# Editing a minibinder against ribosomal RNA small subunit methyltransferase E

The binder covers a patch of strands and neighbouring loops on its target, ribosomal RNA small subunit methyltransferase E. This surface mixes hydrophobic and aromatic side chains with acidic and basic ones. The 64-residue binder meets it mainly through its second helix.

Target sequence: MQFVYHSHAGEETLHVDVKAYEHLFKVRRIGIGMTLFWRNAVDDILYEYVIESIGKKEALLRLTHPTYAPVFSARSLHVGWSIVDPKIVEKTLPMLNELGVEKMTFFYAEFSQKQFKLDRERMERIVINSSQQCGRSRLMRFEMLPNLKAFLSAYPEATIIDFSERKLTAHDDVRTLVVGPEGGFSDKERAMFDAHRILGLSCSSILRSETAVTAAVSKILA

Starting binder: MTLEELLAFAESFEDVKLKRLLLKVISAAFRYERNGGKEEFRKPVVKATTNFLNYAEEYARENQ

Backbone model:
């Protein structure tokens, strides 16, 4: 079920900034006496609010009904994704959010372009907006690490998605996976992997990095 | 008591805050079990339970 995000959803009276939520009041023309569903995206509760008043700067909403309505994947999946073009990352995030990725960790691989800089605040806004549309009840988490070595030190059980005779299947107990940049992992980076943790994808064609991450996630979560 | 029975019990409350606080307990407990009973998920259960019980006692006193 679609919802409107507000960090204070769940309070008896919700104070909503009219300018920050102008699409509700001016575009969708939501008015006094109408109800909407809200989430804080922390507690899995869907909150129904009725609009009591709409002032110049602030609308007041009254909580009428809370419903326990968790919407998240049965499996928990953490994804390490080597930094690629930020525009590509931002385009891909809604798909990974819908699929139910719980946490994204970004890091620079050897073949990542060093000038690429991810905008954490923008990525957070993207996943909030995506969650409002797909109904996901808890927000995807973000983390930044400097490189693959740091990632593998923090997550030594990670499955590496790369060329391998062993292919990823839905039955693999994968909780953390990692995907390289467009040029893949270097020979030095590949030397850091335990060979038994490298799994390939069954595709005949060469995949872009964002396609590889989406396909791997889909195999585990969908 | 099953999850379905607990949800029905919460739904039976007319007081919206009482219902909300019990649902927060249910949510935290489910998270705790889903995550194998790890300590970082236990603390939210304790907090939610304390909040619910404190308000439930206050509510009962004010409504006999």
């Amino acid at each position: 079920m679609q919802f409107v995000y507000h960090s204070h959803a769940g309070e008896e009276t919700l104070h909503v900034d009219v300018k920050a939520y102008e699409h509700l009041f001016k575009v969708r023309r939501i008015g006094i006496g109408m109800t909407l569903f809200w989430r804080n995206a922390v507690d899995d509760i869907l909150y129904e609010y009725v609009i009591e008043s709409i002032g110049k700067k602030e609308a007041l909403l009254r909580l009428t009904h809370p419903t326990y309505a968790p919407v998240f994947s049965a499996r928990s999946l953490h994804v390490g994704w080597s930094i690629v073009d930020p525009k590509i990352v931002e385009k891909t995030l809604p798909m990974l959010n819908e699929l139910g990725v719980e946490k994204m960790t970004f890091f620079y691989a050897e073949f990542s372009q060093k000038q690429f800089k991810l905008d954490r605040e923008r990525m957070e806004r993207i996943v909030i907006n995506s969650s409002q549309q797909c109904g996901r009840s808890r927000l995807m988490r973000f983390e930044m690490l400097p490189n693959l070595k740091a990632f593998l030190s923090a997550y030594p059980e990670a499955t590496i998605i790369d060329f391998s005779e062993r292919k990823l299947t839905a039955h693999d107990d994968v909780r953390t996976l990692v995907v390289g940049p467009e040029g893949g992992f270097s020979d030095k980076e590949r030397a850091m992997f335990d060979a038994h943790r490298i799994l390939g994808l069954s595709c005949s064609s060469i995949l872009r990095s964002e396609t590889a991450v989406t396909a791997a996630v889909s195999k585990i979560l969908a | 008591m099953t999850l379905e029975e607990l949800l029905a019990f919460a739904e039976s409350f007319e007081d919206v805050k009482l219902k909300r606080l019990l649902l927060k307990v249910i949510s935290a407990a489910f998270r705790y079990e889903r995550n194998g009973g790890k300590e970082e998920f236990r603390k939210p259960v304790v907090k939610a339970t304390t909040n619910f019980l404190n308000y439930a006692e206050e509510y009962a006193r004010e409504n006999q």

Every structure and outcome here comes from computation, not measurement. Each candidate is made from, and compared with, the template, meaning the best design so far.

## 1. S27Y

The binder's Ser27, in helix 2, hydrogen-bonds to the target's Asp43 backbone and touches Tyr68. What does S27Y do?

Result: The candidate is predicted to bind far more weakly and cannot be placed reliably. A tyrosine ring probably lacks room here.

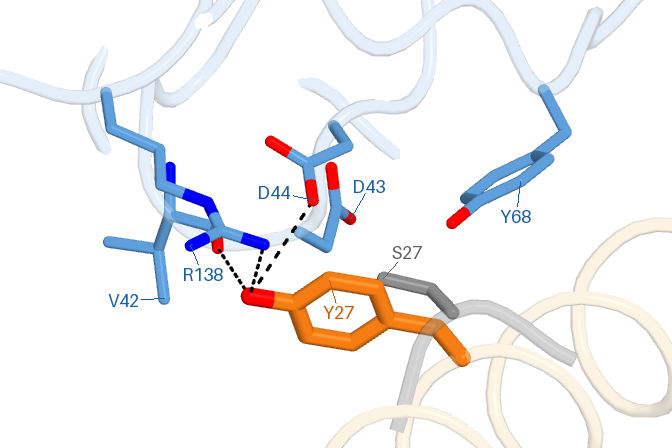
S27Y near target Asp43, Asp44 and Tyr68, with the old side chain gray, the new one orange and target residues blue. Throughout, dashed lines are the polar contacts of just the one model drawn; only those that persist from model to model count as bonds in the text.

## 2. E11M

In binder helix 1, Glu11 hydrogen-bonds to target His65. How does E11M fare?

Result: It is predicted to bind far more weakly, with no dependable placement. Methionine's lack of a carboxylate to accept that hydrogen bond may be responsible.

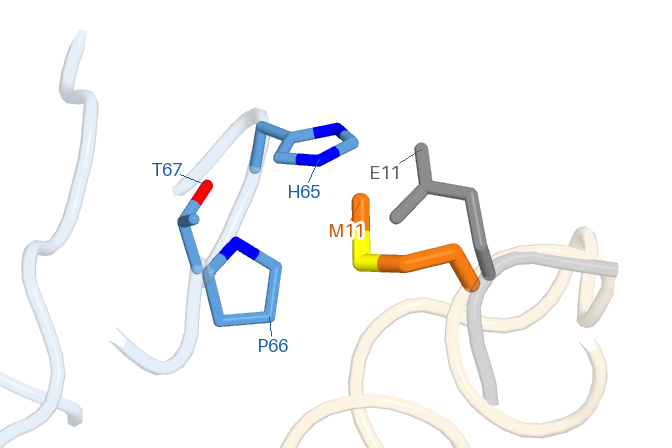
E11M laid onto the template's pose, beside target His65, Pro66 and Thr67.

## 3. R20K/F30V/P44K

In binder helix 2, Arg20 touches target Gly10, Tyr47 and Pro66, hydrogen-bonding to the Gly10 backbone, while Phe30 meets target Phe72. Binder Pro44, in helix 3, has no lasting contact. What follows from R20K/F30V/P44K?

Result: Predicted binding is far weaker. The pose is uncertain, and no single edit can be blamed.

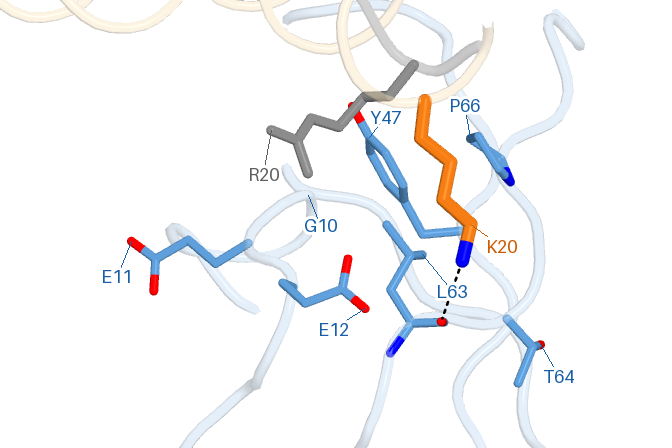
R20K near target Gly10, Tyr47 and Pro66.

## 4. E11L

What if E11L puts a branched hydrocarbon in place of the glutamate bonded to target His65?

Result: This candidate is also predicted to bind far more weakly, without a reliable pose. Both hydrophobic replacements suggest that the polar contact matters in this template.

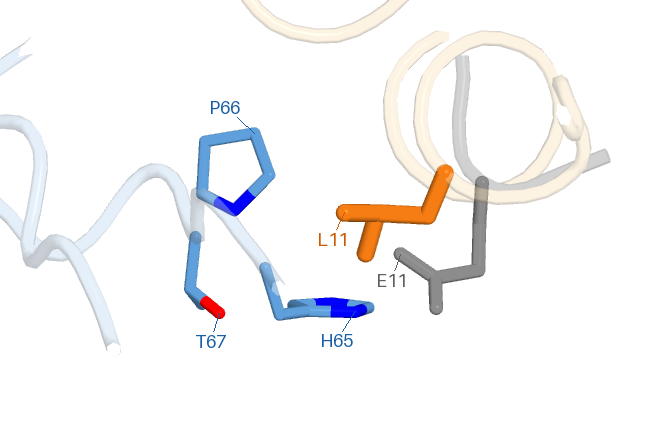
E11L laid onto the template's pose, near target His65 and Pro66.

## 5. R20T

Binder Arg20 stretches across target Pro66 and Tyr47 to Gly10. What happens when R20T shortens it?

Result: The candidate is predicted to bind far more tightly and becomes the template. Thr20 rests against target Leu63 and Pro66, and binder Lys17 now meets target Glu12. A small residue may let the helix settle better, outweighing the lost hydrogen bond.

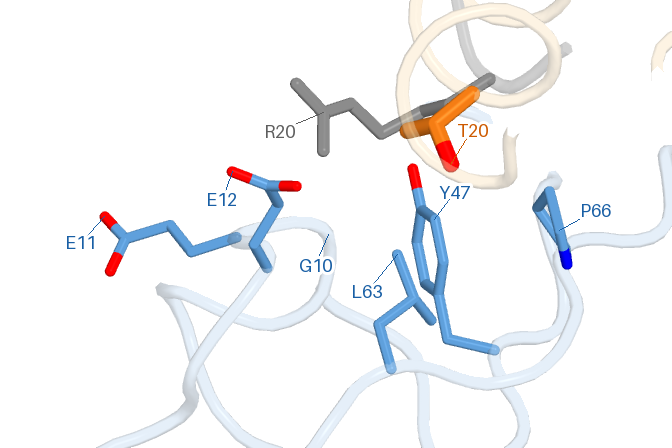
R20T among target Gly10, Glu12, Leu63 and Pro66.

## 6. F30D/N35Q/V46E

Binder Phe30 now only grazes target Tyr68, while Asn35 (helix 2) and Val46 (helix 3) make no consistent contact. How does F30D/N35Q/V46E compare?

Result: It is predicted to bind more tightly, and all three edits are kept. Asp30 hydrogen-bonds to target Tyr68 and Gln35 to target Glu102, while Glu46 stays out of contact. The new bonds plausibly help, though neither is tested alone.

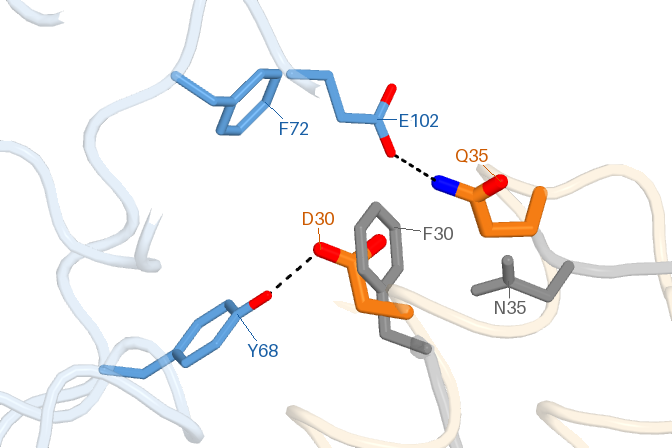
F30D and N35Q with target Tyr68, Phe72 and Glu102.

## 7. V16A

Val16, in binder helix 2, leans on target Leu63. What is the effect of V16A?

Result: The candidate is predicted to bind more weakly, so valine stays. Alanine still reaches Leu63 but probably buries less surface. Binder Asp15 also comes near target Glu12, a possible repulsion.

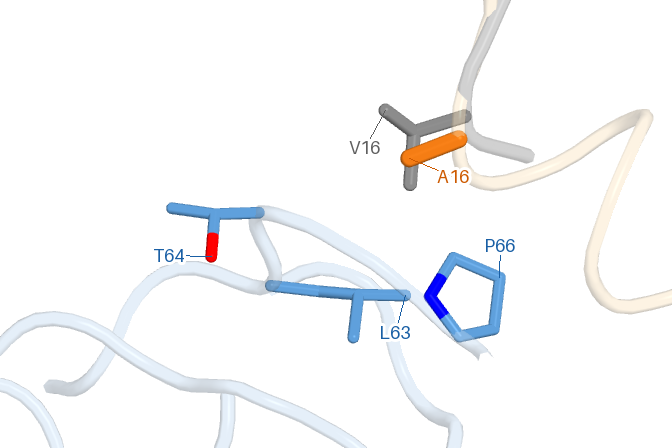
V16A beside target Leu63, Thr64 and Pro66.

## 8. R31Y

Arg31, in binder helix 2, lies against target Arg138 and near Arg141. What does R31Y change?

Result: Predicted to bind more tightly, this becomes the template. Tyr31 keeps the Arg138 contact and hydrogen-bonds to target Glu102. Binder Gln35 gains a bond to target Arg141, and Ser27 switches from the target's Asp43 backbone to that of Asp44. Relief of charge repulsion likely contributes.

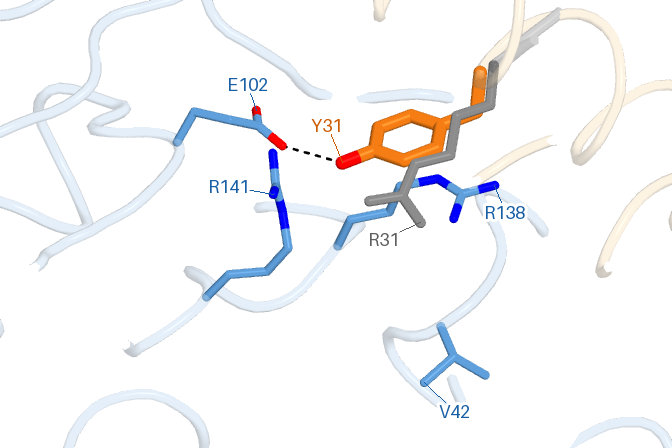
R31Y with target Glu102, Arg138 and Arg141.

## 9. E11N/T20W/R34Q

Binder Glu11 now just brushes target Pro66, on which Thr20 rests. Arg34, in binder helix 2, forms a salt bridge with target Asp44, touches Phe72 and lies near Arg138. How does E11N/T20W/R34Q fare?

Result: It is predicted to bind far more weakly. Asn11 has no stable partner, Trp20 reaches target Gly10 and Tyr47, and Gln34 meets target Phe72 and the Ser73 backbone. Binder Lys17 and Lys24 lose their respective contacts with target Glu12 and Tyr47. Bulk at position 20 is one possible cause.

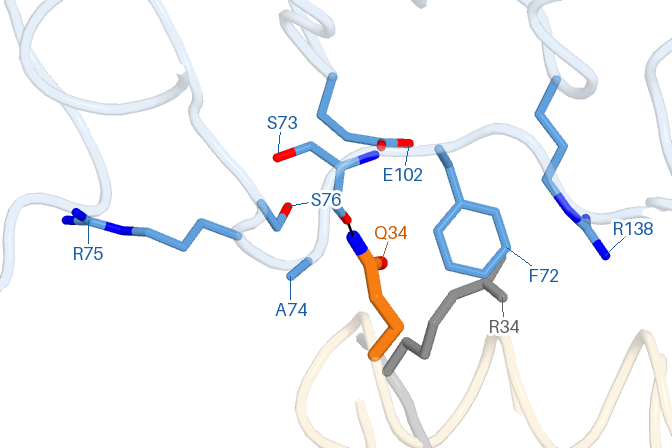
R34Q near target Phe72, Ser73 and Arg138.

## 10. R34W

What if R34W alone replaces the binder arginine that contacts target Asp44 and Phe72?

Result: Predicted binding is about the same, and the template stands. Trp34 touches target Phe72, Arg75, Ser76 and Glu102 and hydrogen-bonds to the Ser73 and Ala74 backbone. These gains may simply offset the lost salt bridge.

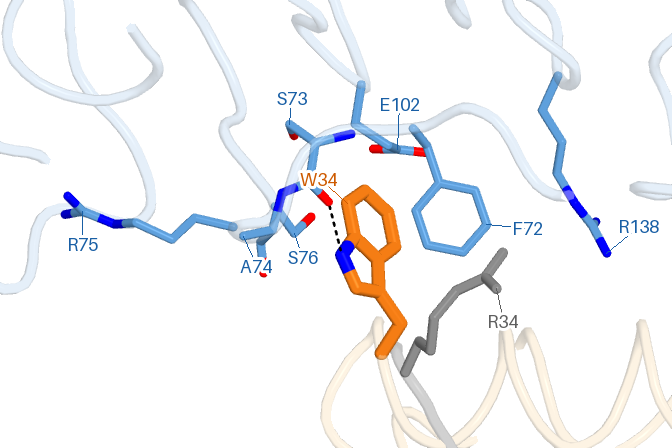
R34W with target Phe72, Arg75, Ser76 and Glu102.

## 11. T20R/Q35N/F41D

Binder Thr20 touches target Pro66. Binder Gln35 hydrogen-bonds to target Arg141, which Phe41 of helix 3 skims. What comes of T20R/Q35N/F41D?

Result: The candidate is predicted to bind far more weakly. Arg20 regains its bond to target Gly10, Asn35 makes only faint contact, and Asp41 makes none that lasts. Binder Lys17 and Lys24 lose the same contacts as with Trp20, again suggesting crowding, although the other edits may contribute.

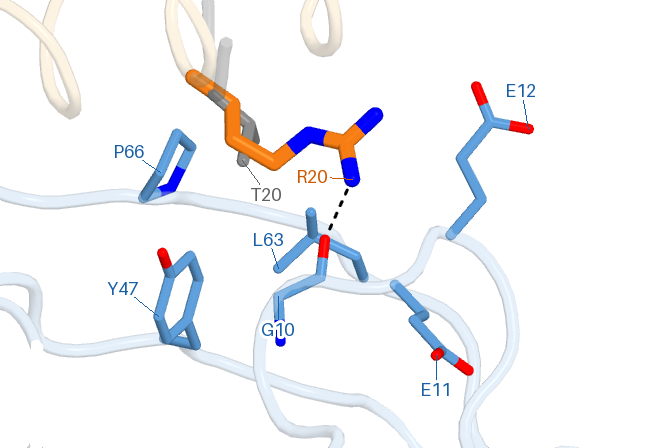
T20R near target Gly10, Glu12, Tyr47 and Pro66.

## 12. V16S/K24R/D30E

Binder Val16 touches target Leu63 and Thr64, and Asp30 bonds to target Tyr68. Lys24, in binder helix 2, pairs with target Asp43, touches Ile45 and hydrogen-bonds to Tyr47. What does V16S/K24R/D30E do?

Result: It is predicted to bind about as tightly and is not kept. Ser16 hydrogen-bonds to target Glu12. Arg24 retains lysine's partners and adds the target's Ala9 backbone, while Glu30 touches Tyr68 without the hydrogen bond. Gains and losses may cancel.

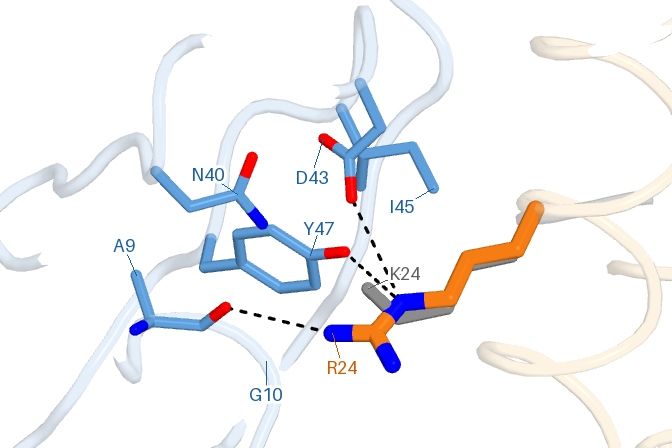
K24R with target Ala9, Asp43, Ile45 and Tyr47.

## 13. Q35K

Binder Gln35 hydrogen-bonds to target Arg141. What happens when Q35K adds a positive charge?

Result: Predicted binding hardly changes, so glutamine stays. Lys35 forms a salt bridge with target Glu102, but binder Tyr31 loses its bond to that residue, apparently an even trade.

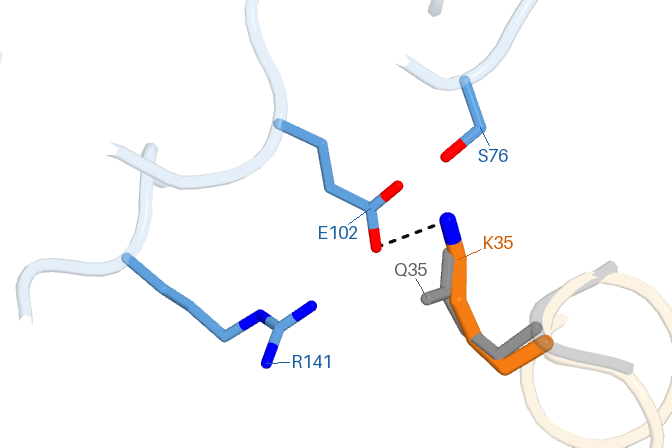
Q35K near target Ser76, Glu102 and Arg141.

## 14. L7M/V16W/R34M

Leu7, in binder helix 1, touches target Tyr68. Binder Val16 meets target Leu63 and Thr64, and Arg34 meets target Asp44 and Phe72. How does L7M/V16W/R34M compare?

Result: It is predicted to bind more weakly. Met7 keeps the Tyr68 contact, Trp16 touches target Glu12 and Leu63, and Met34 touches target Phe72 and Ser76. The Asp44 salt bridge disappears, as do the contacts of binder Lys17 with Glu12 and Gln35 with target Arg141. Any of these losses could matter.

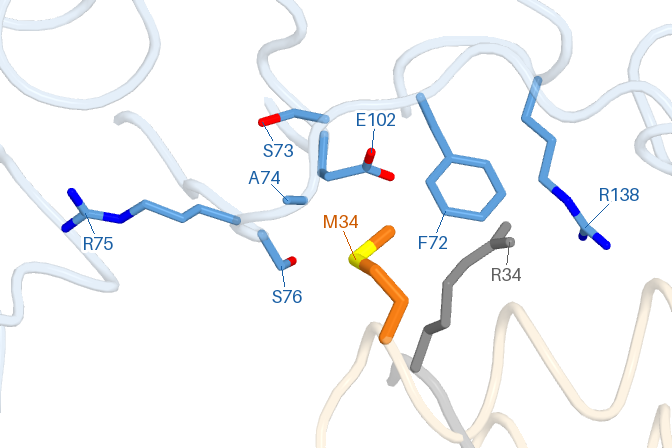
R34M beside target Phe72 and Ser76.

## 15. T20A

Binder Thr20 sits against target Pro66. What does trimming it with T20A do?

Result: The candidate is predicted to bind about equally well, and the template is unchanged. Alanine still touches Pro66, suggesting that small size matters more than threonine's hydroxyl.

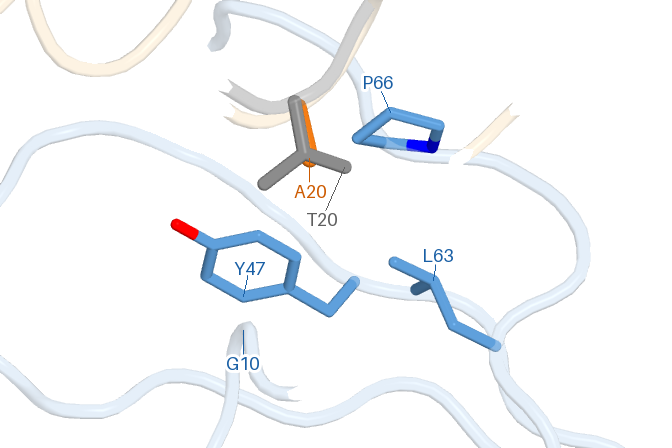
T20A near target Leu63 and Pro66.

## 16. L23E/K24L/R34G

Leu23, in binder helix 2, nestles against target Ile45, Pro66 and Thr67. Binder Lys24 and Arg34 pair with target Asp43 and Asp44, respectively. What follows from L23E/K24L/R34G?

Result: It is predicted to bind far more weakly, in a different pose. Glu23 hydrogen-bonds to target His65, Leu24 touches target Ile45, Pro66 and Tyr68, and Gly34 has no lasting contact. A charge at a hydrophobic site, lost salt bridges and a helix-loosening glycine could each contribute.

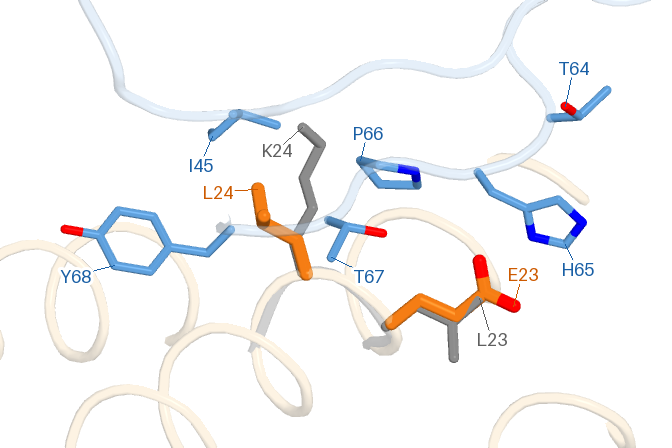
K24L and L23E, with the old binder laid onto the new pose, near target Ile45, His65, Pro66 and Tyr68.

## What does this target want from a binder?

The best design in the series is candidate 8, carrying R20T/F30D/R31Y/N35Q/V46E. It is predicted to bind far more tightly than the start, with a confidently modelled interface.

Final binder: MTLEELLAFAESFEDVKLKTLLLKVISAADYYERQGGKEEFRKPVEKATTNFLNYAEEYARENQ

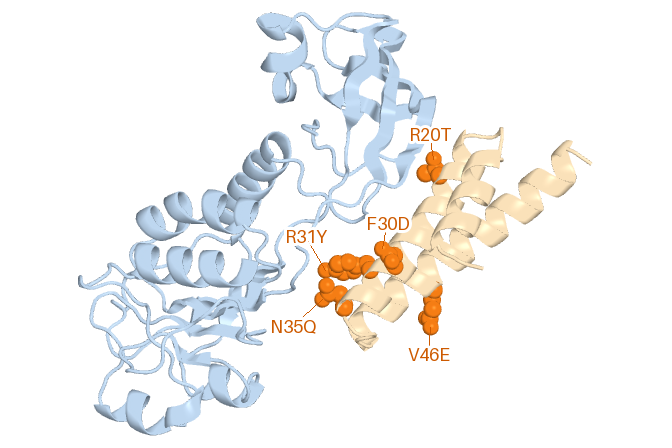
The final complex, with the target pale blue, the binder pale orange and side chains that differ from the start as orange spheres.

The predictions favor hydrophobic cover for the target's strands: binder Leu3 and Leu7 on target Tyr68, Val16 on target Leu63 and Thr64, and Leu23 on target Ile45, Pro66 and Thr67. Small residues suit binder positions 20 (threonine or alanine) and 27 (serine).

Around these, the favored design is polar. Binder Lys24 pairs with target Asp43, Asp30 bonds to target Tyr68, and Gln35 to target Arg141, though their individual benefits are not isolated. Neutral Tyr31 suits the space beside target Arg138 and Glu102. Binder position 34 accepts arginine or tryptophan, and position 35 glutamine or lysine, so added contacts need not improve predicted binding.

In the binder, the predictions argue against bulk at 20 or 27, arginine at 31, alanine at 16 and, at least in the starting design, hydrophobic replacements for Glu11. They also disfavor charging position 23 while removing the salt bridges at 24 and 34.